Q: Which surface of the target does this minibinder cover?

A: The target is an AsnC/Lrp ligand binding domain-containing transcription regulator. The modelled site spans a strand near the end of its chain, the tail beyond it and a neighbouring helical stretch. All structures and binding effects here are computed predictions, not measurements.

Q: Here is the target sequence: MVLQRRRRTLIKVYVLVVAEPGSDKKVAQALREMPEVTNVHEVMGPYDVVVEFQVETMQEVPPILTERIRTVDGIESTTSLVTLPD

And here is the 94-residue starting binder: SPYRIIFIFVELEYDEGVDEDDIKDLIDGLKDLVDLFKKEMGDKVEIEISIEVIREDGKVIIRTVAKASAENLPALEALMDFLSKLYEVVRRNQ

In silico complex, binder last:
């Protein structure tokens, strides 16, 4: 019954997060605890945290952004990079 | 707008013998769909597409990138639904 992963192409999303001053580590830690999140990177540059998650459909993206990621205290803004495999 | 999306589509690939009018029709169709969506959403959504035609190695490749934003959650949901449909149009013409 288990189907091969090749039939279910996953959509990879990178969320570029700007945190409020002094909130970088708090934000990163909260995001790391989310089961939907596959990776969290604290970064240097115009963004403070990069979050990665994967979904099966594009329609799954808005609720993760609004109900999970953007509910974290200390997030000032987000920009999402949505990529698709070949 | 508080929701910014950069959408990177897969590249659509054809053999070099492809009818160039079919490629033009696809590109014009994508632009028309974006224009219609922009008119429907007004100021609730900003969206731009960038379409690049690359010819190399006996192939014709169409690369589409969308940059968009939405002002609120309903607009974001409509935007993501539209981008999903746009992607399927690009995908089906392979």
């Amino acid at each position: 019954m288990v189907l091969q992963r090749r039939r279910r192409t996953l959509i990879k999303v990178y969320v570029l997060v700007v945190a409020e001053p002094g909130s970088d580590k708090k934000v990163a830690q909260a995001l790391r605890e989310m089961p939907e999140v596959t990776n969290v990177h604290e970064v240097m540059g115009p963004y403070d945290v990069v979050v990665e998650f994967q979904v099966e459909t594009m329609q799954e993206v808005p609720p993760i952004l609004t109900e999970r990621i953007r509910t974290v205290d200390g997030i000032e803004s987000t920009t999402s990079l949505v990529t698709l495999p070949d | 707008s508080p929701y910014r999306i950069i959408f990177i589509f897969v590249e659509l690939e054809y053999d070099e013998g492809v009818d160039e009018d079919d490629i033009k029709d696809l590109i014009d169709g994508l632009k028309d769909l974006v224009d219609l969506f922009k008119k429907e959403m007004g100021d609730k959504v900003e969206i731009e597409i960038s379409i690049e035609v690359i010819r190399e190695d006996g192939k014709v490749i169409i690369r589409t990138v969308a940059k968009a934003s939405a002002e609120n959650l309903p607009a974001l949901e409509a935007l993501m639904d539209f981008l999903s449909k746009l992607y399927e149009v690009v995908r089906r013409n392979q």

Take methionine 80 to valine, in the binder's second helix. What does the methionine touch, and does the mutation improve binding?

A: The starting binder has no reliable placement on the target, so its contacts are unknown. Predicted binding gets worse. The variant cannot be placed either, leaving the cause open.

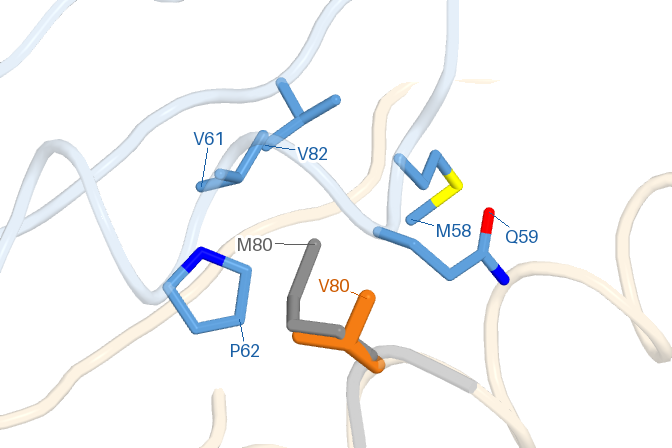
Methionine 80 to valine, with the old side chain gray, the new one orange and target residues, including Met58, Val61 and Pro62, blue. Only one of the repeated predictions is pictured each time, with dashes for its possible hydrogen bonds; the text follows the consensus of the predictions, so the two can differ.

Q: Leucine 76 to glutamine, in the same helix: stronger or weaker?

A: Weaker, by prediction. There is still no dependable pose, but a polar amide may be a poor substitute for a hydrophobic side chain here.

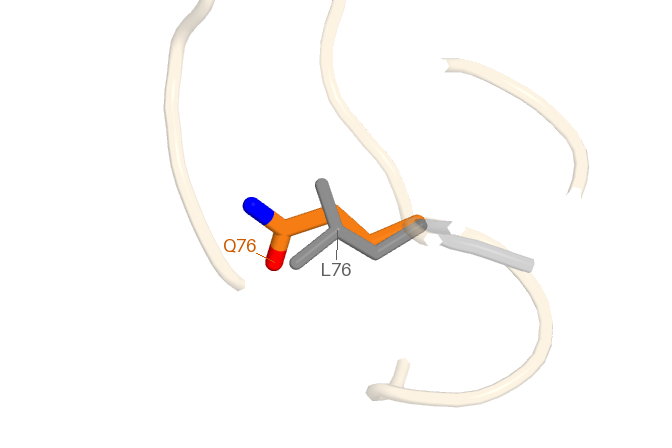
Leucine 76 to glutamine, with the old binder overlaid on the new pose and no target residue near enough to draw.

Q: What happens with phenylalanine 7 to tryptophan, in the binder's first strand?

A: Binding likely goes down. The larger ring may fit less well, though no trustworthy contacts confirm that.

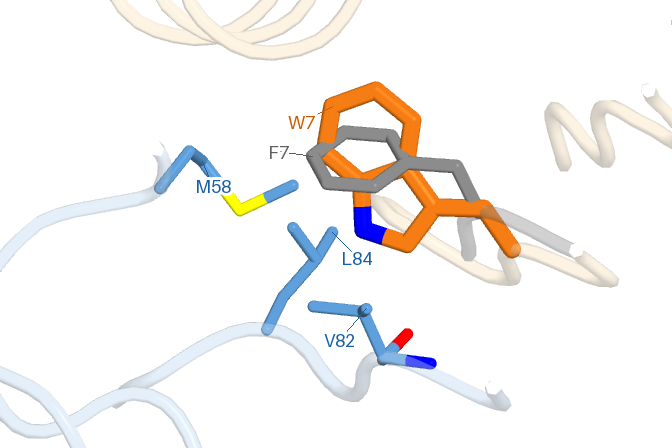
Phenylalanine 7 to tryptophan, with target Met58, Val82 and Leu84.

Q: Does isoleucine 8 to threonine, in that strand, help when paired with leucine 76 to phenylalanine?

A: No, this design is predicted to bind worse. Its placement is uncertain, and neither mutation can be blamed alone.

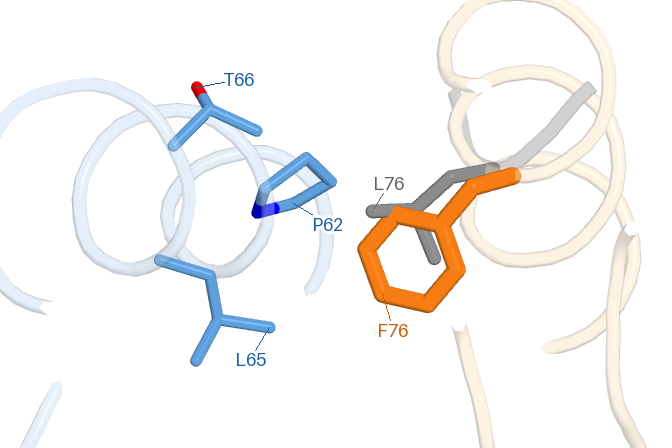
Leucine 76 to phenylalanine, with target Pro62, Leu65 and Thr66.

Q: Is binding stronger or weaker with leucine 76 to valine?

A: It is modelled as weaker, again without a settled pose. Valine is shorter and less suited to helices, so being hydrophobic may not be enough.

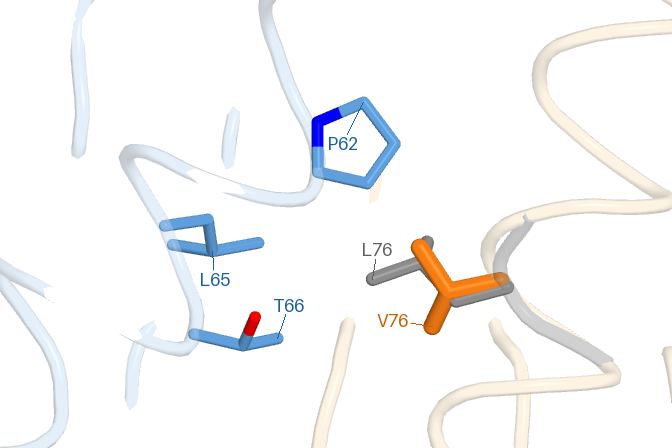
Leucine 76 to valine, with target Pro62, Leu65 and Thr66.

Q: What comes of combining phenylalanine 7 to aspartate, methionine 80 to glutamine and, in the second helix, tyrosine 87 to leucine?

A: Predicted binding falls. Making two hydrophobic positions polar could be costly, but three mutations and an uncertain pose prevent a firm explanation.

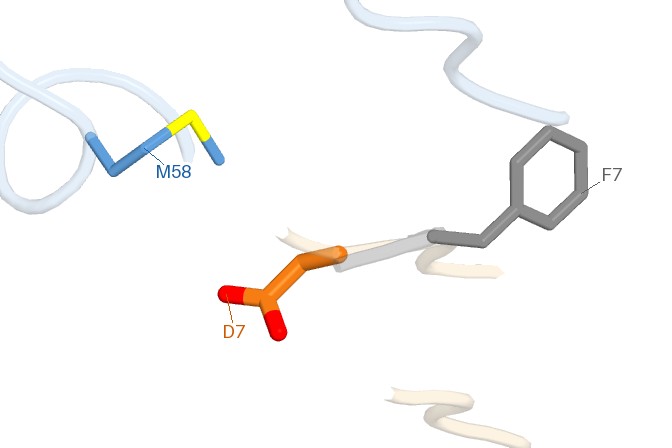
Phenylalanine 7 to aspartate, with target Met58 and the old binder overlaid on the new pose.

Q: Does leucine 76 to tyrosine improve binding?

A: No, computed binding stays about the same, and leucine is kept. The pose is unresolved, but comparison with glutamine and valine suggests that this position prefers a sizeable, mostly nonpolar side chain.

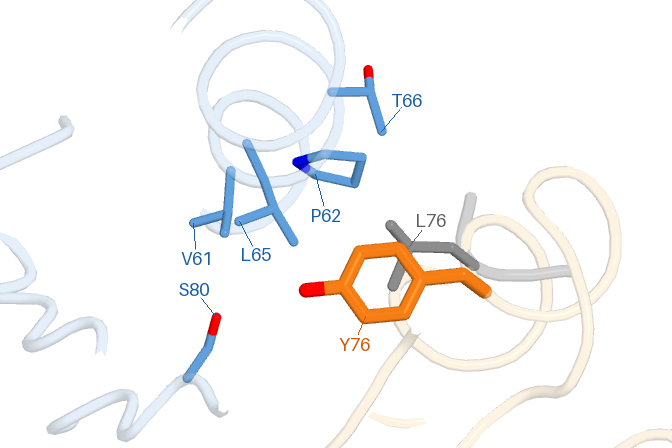
Leucine 76 to tyrosine, with target residues including Pro62, Leu65 and Thr66.

Q: Arginine 4 to glutamate plus phenylalanine 7 to aspartate, both in the first strand: stronger or weaker?

A: Weaker, as modelled, with no reliable contacts to say why. Both designs carrying Asp7 fare worse, although neither isolates it.

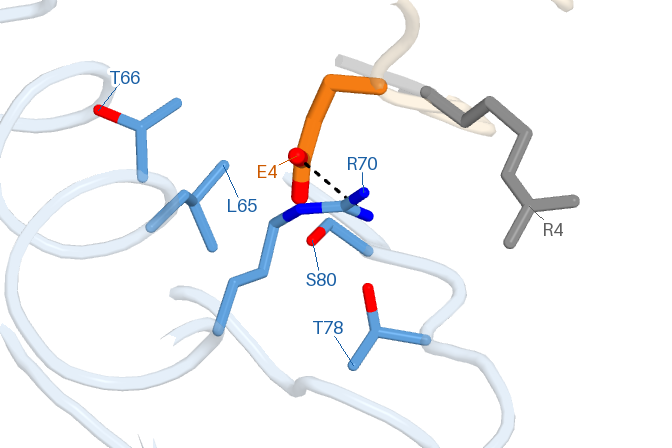
Arginine 4 to glutamate, with the old binder overlaid on the new pose and target residues including Arg70, Thr78 and Ser80.

Q: What happens with tyrosine 3 to lysine in the first strand and glutamate 77 to aspartate in the second helix?

A: Binding is expected to drop. Losing an aromatic ring or weakening the helix could matter, but the placement is too uncertain to tell.

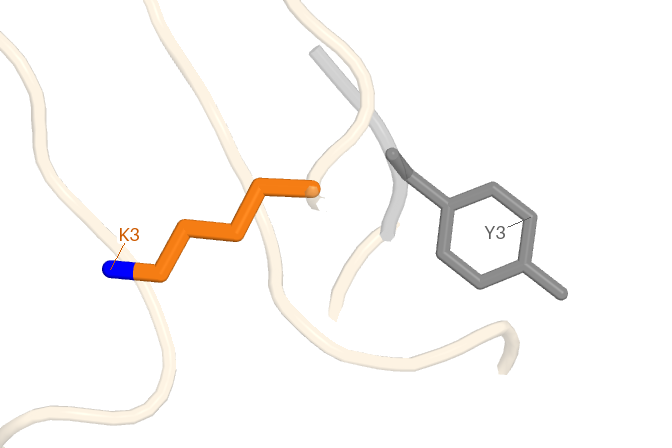
Tyrosine 3 to lysine, with the old binder overlaid on the new pose and no target residue within drawing range.

Q: Does arginine 91 to leucine, late in the second helix, make it bind better?

A: Yes, predicted binding goes up, and this replaces the start as the working design. Leu91 makes no consistent contact with the target, so contacts do not explain the gain.

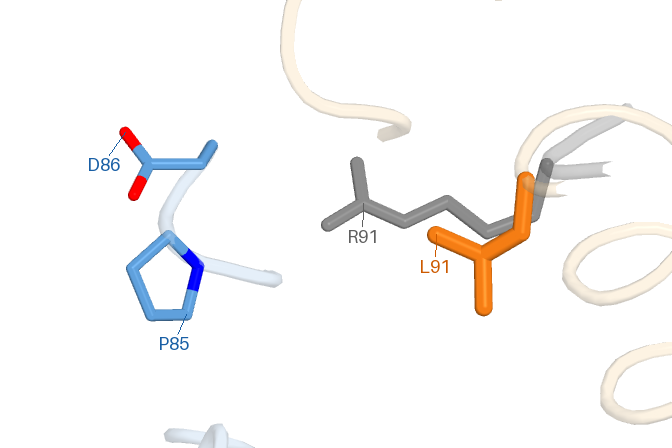
Arginine 91 to leucine, with target Pro85 and Asp86.

Q: What do the binder's Ser69 and Tyr87 touch in this working design?

A: Ser69, in the fourth strand, has no regular partner on the target. Tyr87 rests against target Leu84.

Q: Then serine 69 to isoleucine with tyrosine 87 to valine: stronger or weaker?

A: Much stronger, by prediction, and both carry forward. Val87 still meets Leu84, and Ile69 has no lasting target contact. Elsewhere, binder Phe9 gains packing against target Leu84, and binder Met80 against target Val82. The pair may help the binder settle onto this hydrophobic strand, but their contributions cannot be separated.

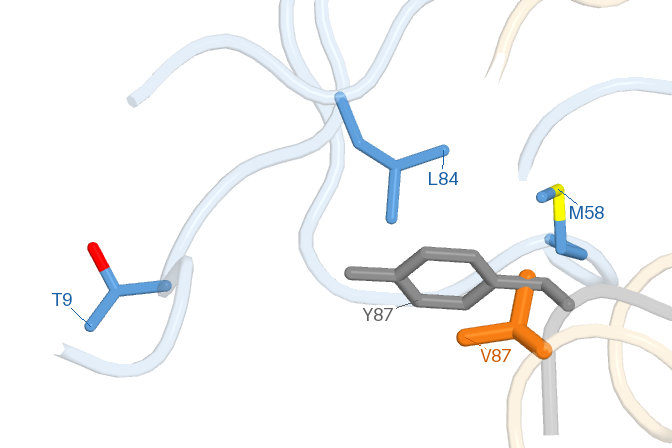
Tyrosine 87 to valine, with target Thr9, Met58 and Leu84.

Q: What about phenylalanine 9 to isoleucine, glutamate 13 to asparagine and tyrosine 14 to glutamate? Phe9 reaches target Leu84 from a loop, while the other two, in the second strand, lack steady target partners.

A: Binding likely declines, so the working design stands. Ile9 still touches Leu84, and Asn13 and Glu14 gain no partners. A smaller packing surface or a disturbed binder fold might be responsible.

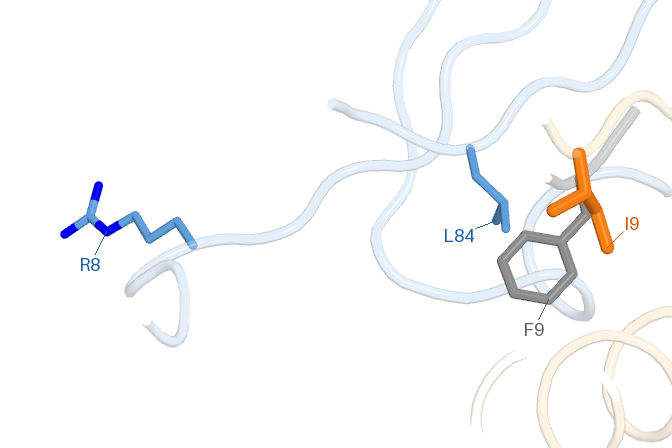
Phenylalanine 9 to isoleucine, with target Arg8 and Leu84.

Q: Binder Val87 lies against target Leu84. Does valine 87 to phenylalanine improve binding?

A: No, predicted binding is far worse, and valine stays. Phe87 also touches Leu84, so the contacts do not explain the loss. A rigid, wholly nonpolar ring may be hard to accommodate here.

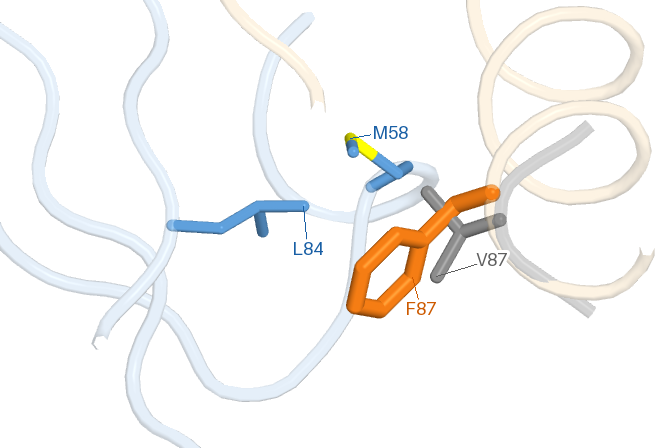
Valine 87 to phenylalanine, with target Met58 and Leu84.

Q: Valine 10 to proline changes a binder loop residue with no stable target contact. Stronger or weaker?

A: Stronger in the prediction, so proline joins the working design. Pro10 packs against target Leu84, and binder Ile8 gains target Thr83, while binder Phe9 loses its Leu84 contact. Proline restricts the backbone and may hold the loop in a shape that suits the target strand.

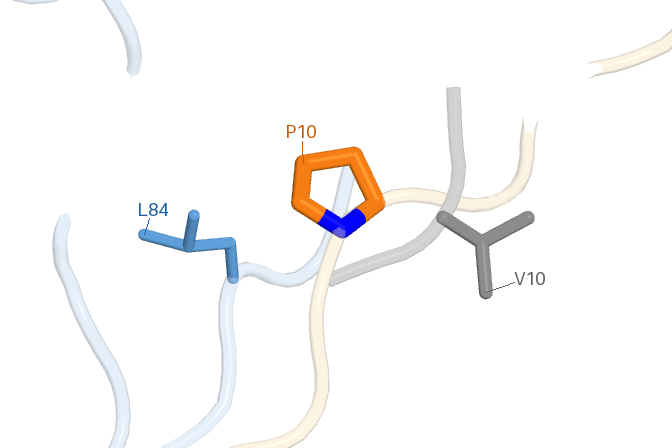
Valine 10 to proline, with target Leu84.

Q: Binder Ile8 touches target Leu81 and Thr83 and forms a backbone hydrogen bond with Val82. What happens with isoleucine 8 to tryptophan?

A: Computed binding goes down, so isoleucine remains. Trp8 keeps the hydrogen bond and the Leu81 contact but loses Thr83. A compact, branched side chain probably fits these paired strands better than a broad ring.

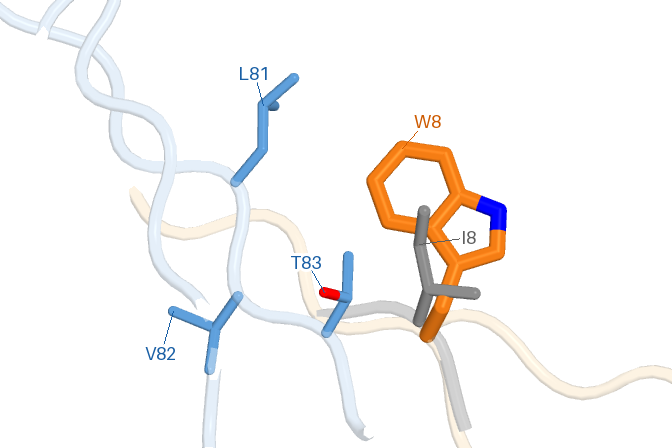
Isoleucine 8 to tryptophan, with target Leu81, Val82 and Thr83.

Q: Consider arginine 4 to asparagine, leucine 83 to isoleucine and valine 87 to tyrosine. Arg4 touches target Thr79 and pairs its backbone with Ser80. In the second helix, Leu83 only grazes target Met58, and Val87 meets target Leu84. Does the combination bind better?

A: Yes, predicted binding rises, and all three enter the working design. Asn4 keeps arginine's contacts, and Ile83 now packs against Met58. Tyr87 touches target Leu84 and Pro85 and hydrogen bonds to the Pro85 backbone.

Elsewhere, binder Ile5 gains target Ser80, binder Ile8 adds a backbone hydrogen bond to target Leu84, and binder Phe9 regains that leucine. Binder Phe7, Ile8 and Ser84 lose their packing with target Leu84, Leu81 and Met58, respectively.

Longer strand pairing and better cover of Met58 may contribute. Tyrosine's hydroxyl also offers a bond that phenylalanine cannot make, but no single mutation can take the credit.

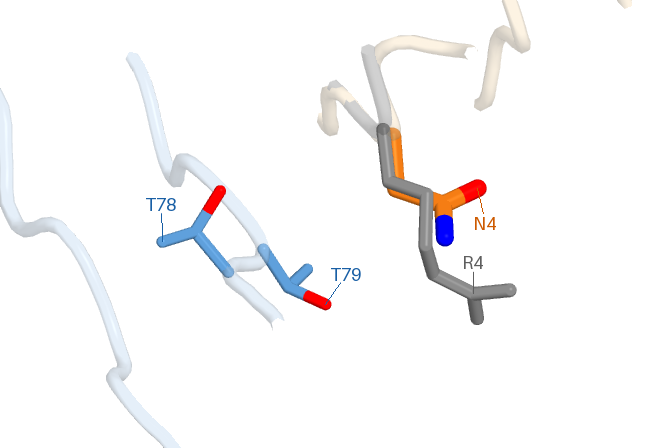
Arginine 4 to asparagine, with target Thr78 and Thr79.

Q: Now take asparagine 4 to arginine, threonine 64 to isoleucine and methionine 80 to isoleucine. Asn4 contacts target Thr79 and Ser80, Thr64 in the fourth strand has no consistent target partner, and Met80 touches target Met58, Val61 and Pro62. Stronger or weaker?

A: Neither. Predicted binding is about equal, and the working design is unchanged. Arg4 keeps the same contacts, Ile64 adds none, and Ile80 trades target Val61 for Gln59. Binder Tyr87 gains target Met58, and binder Leu91 gains target Asp86. These shifts may balance out, and position 4 may act largely through its backbone.

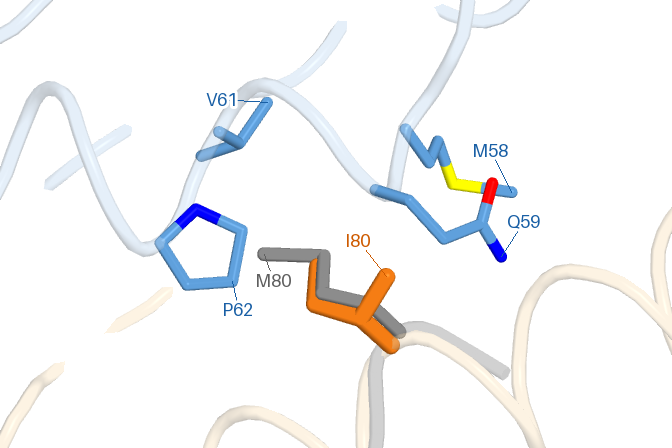
Methionine 80 to isoleucine, with target Met58, Gln59, Val61 and Pro62.

Q: Which design comes out best overall?

A: The one carrying arginine 4 to asparagine, valine 10 to proline, serine 69 to isoleucine, leucine 83 to isoleucine and arginine 91 to leucine, with position 87 back at its original tyrosine. It is predicted to bind far better than the start, and its interface is modelled with confidence.

Its sequence is: SPYNIIFIFPELEYDEGVDEDDIKDLIDGLKDLVDLFKKEMGDKVEIEISIEVIREDGKVIIRTVAKAIAENLPALEALMDFISKLYEVVLRNQ

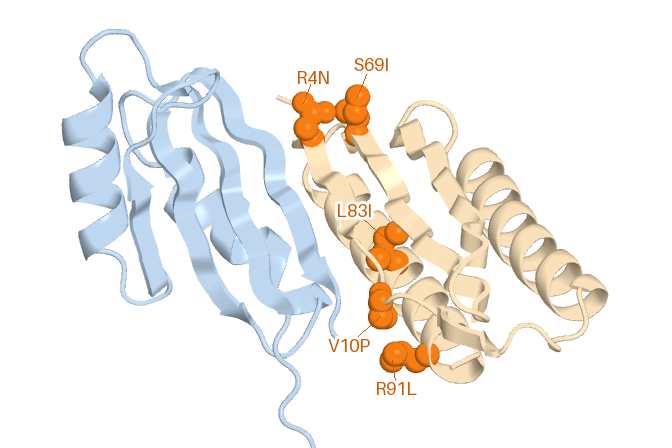
The whole final complex, with the target pale blue, the binder pale orange and side chains that differ from the start as orange spheres.

Q: So what does this target want from a binder?

A: The predictions favor a strand that pairs with the target's own. Binder positions 4, 6 and 8 make backbone hydrogen bonds along target Ser80, Val82 and Leu84. Hydrophobic side chains cover that pairing, with binder Ile6 on target Leu81, Phe7 on Met58 and Val82, and Ile8 on Thr83. At one end, binder Tyr3 lies against target Leu65, Thr66 and Arg70. At the other, proline is favored at binder position 10, where it meets target Leu84, Pro85 and Asp86.

They also favor a mostly nonpolar helix face alongside. Binder Leu76, Met80 and Ile83 cover the target patch formed by Met58, Val61 and Pro62, while binder Asp81 hydrogen bonds to target Gln59. Binder position 87 covers target Leu84, and both valine and tyrosine appear there in improved designs. Leu91 helps alone and Ile69 belongs to a favorable pair, though neither has a steady target contact in the best design.

The clearest things to avoid are phenylalanine at binder position 87 and tryptophan at 8. With less structural support, the predictions also disfavor tryptophan at 7, glutamine or valine at 76, valine at 80, and the combinations that put charged residues in place of the first strand's aromatic rings.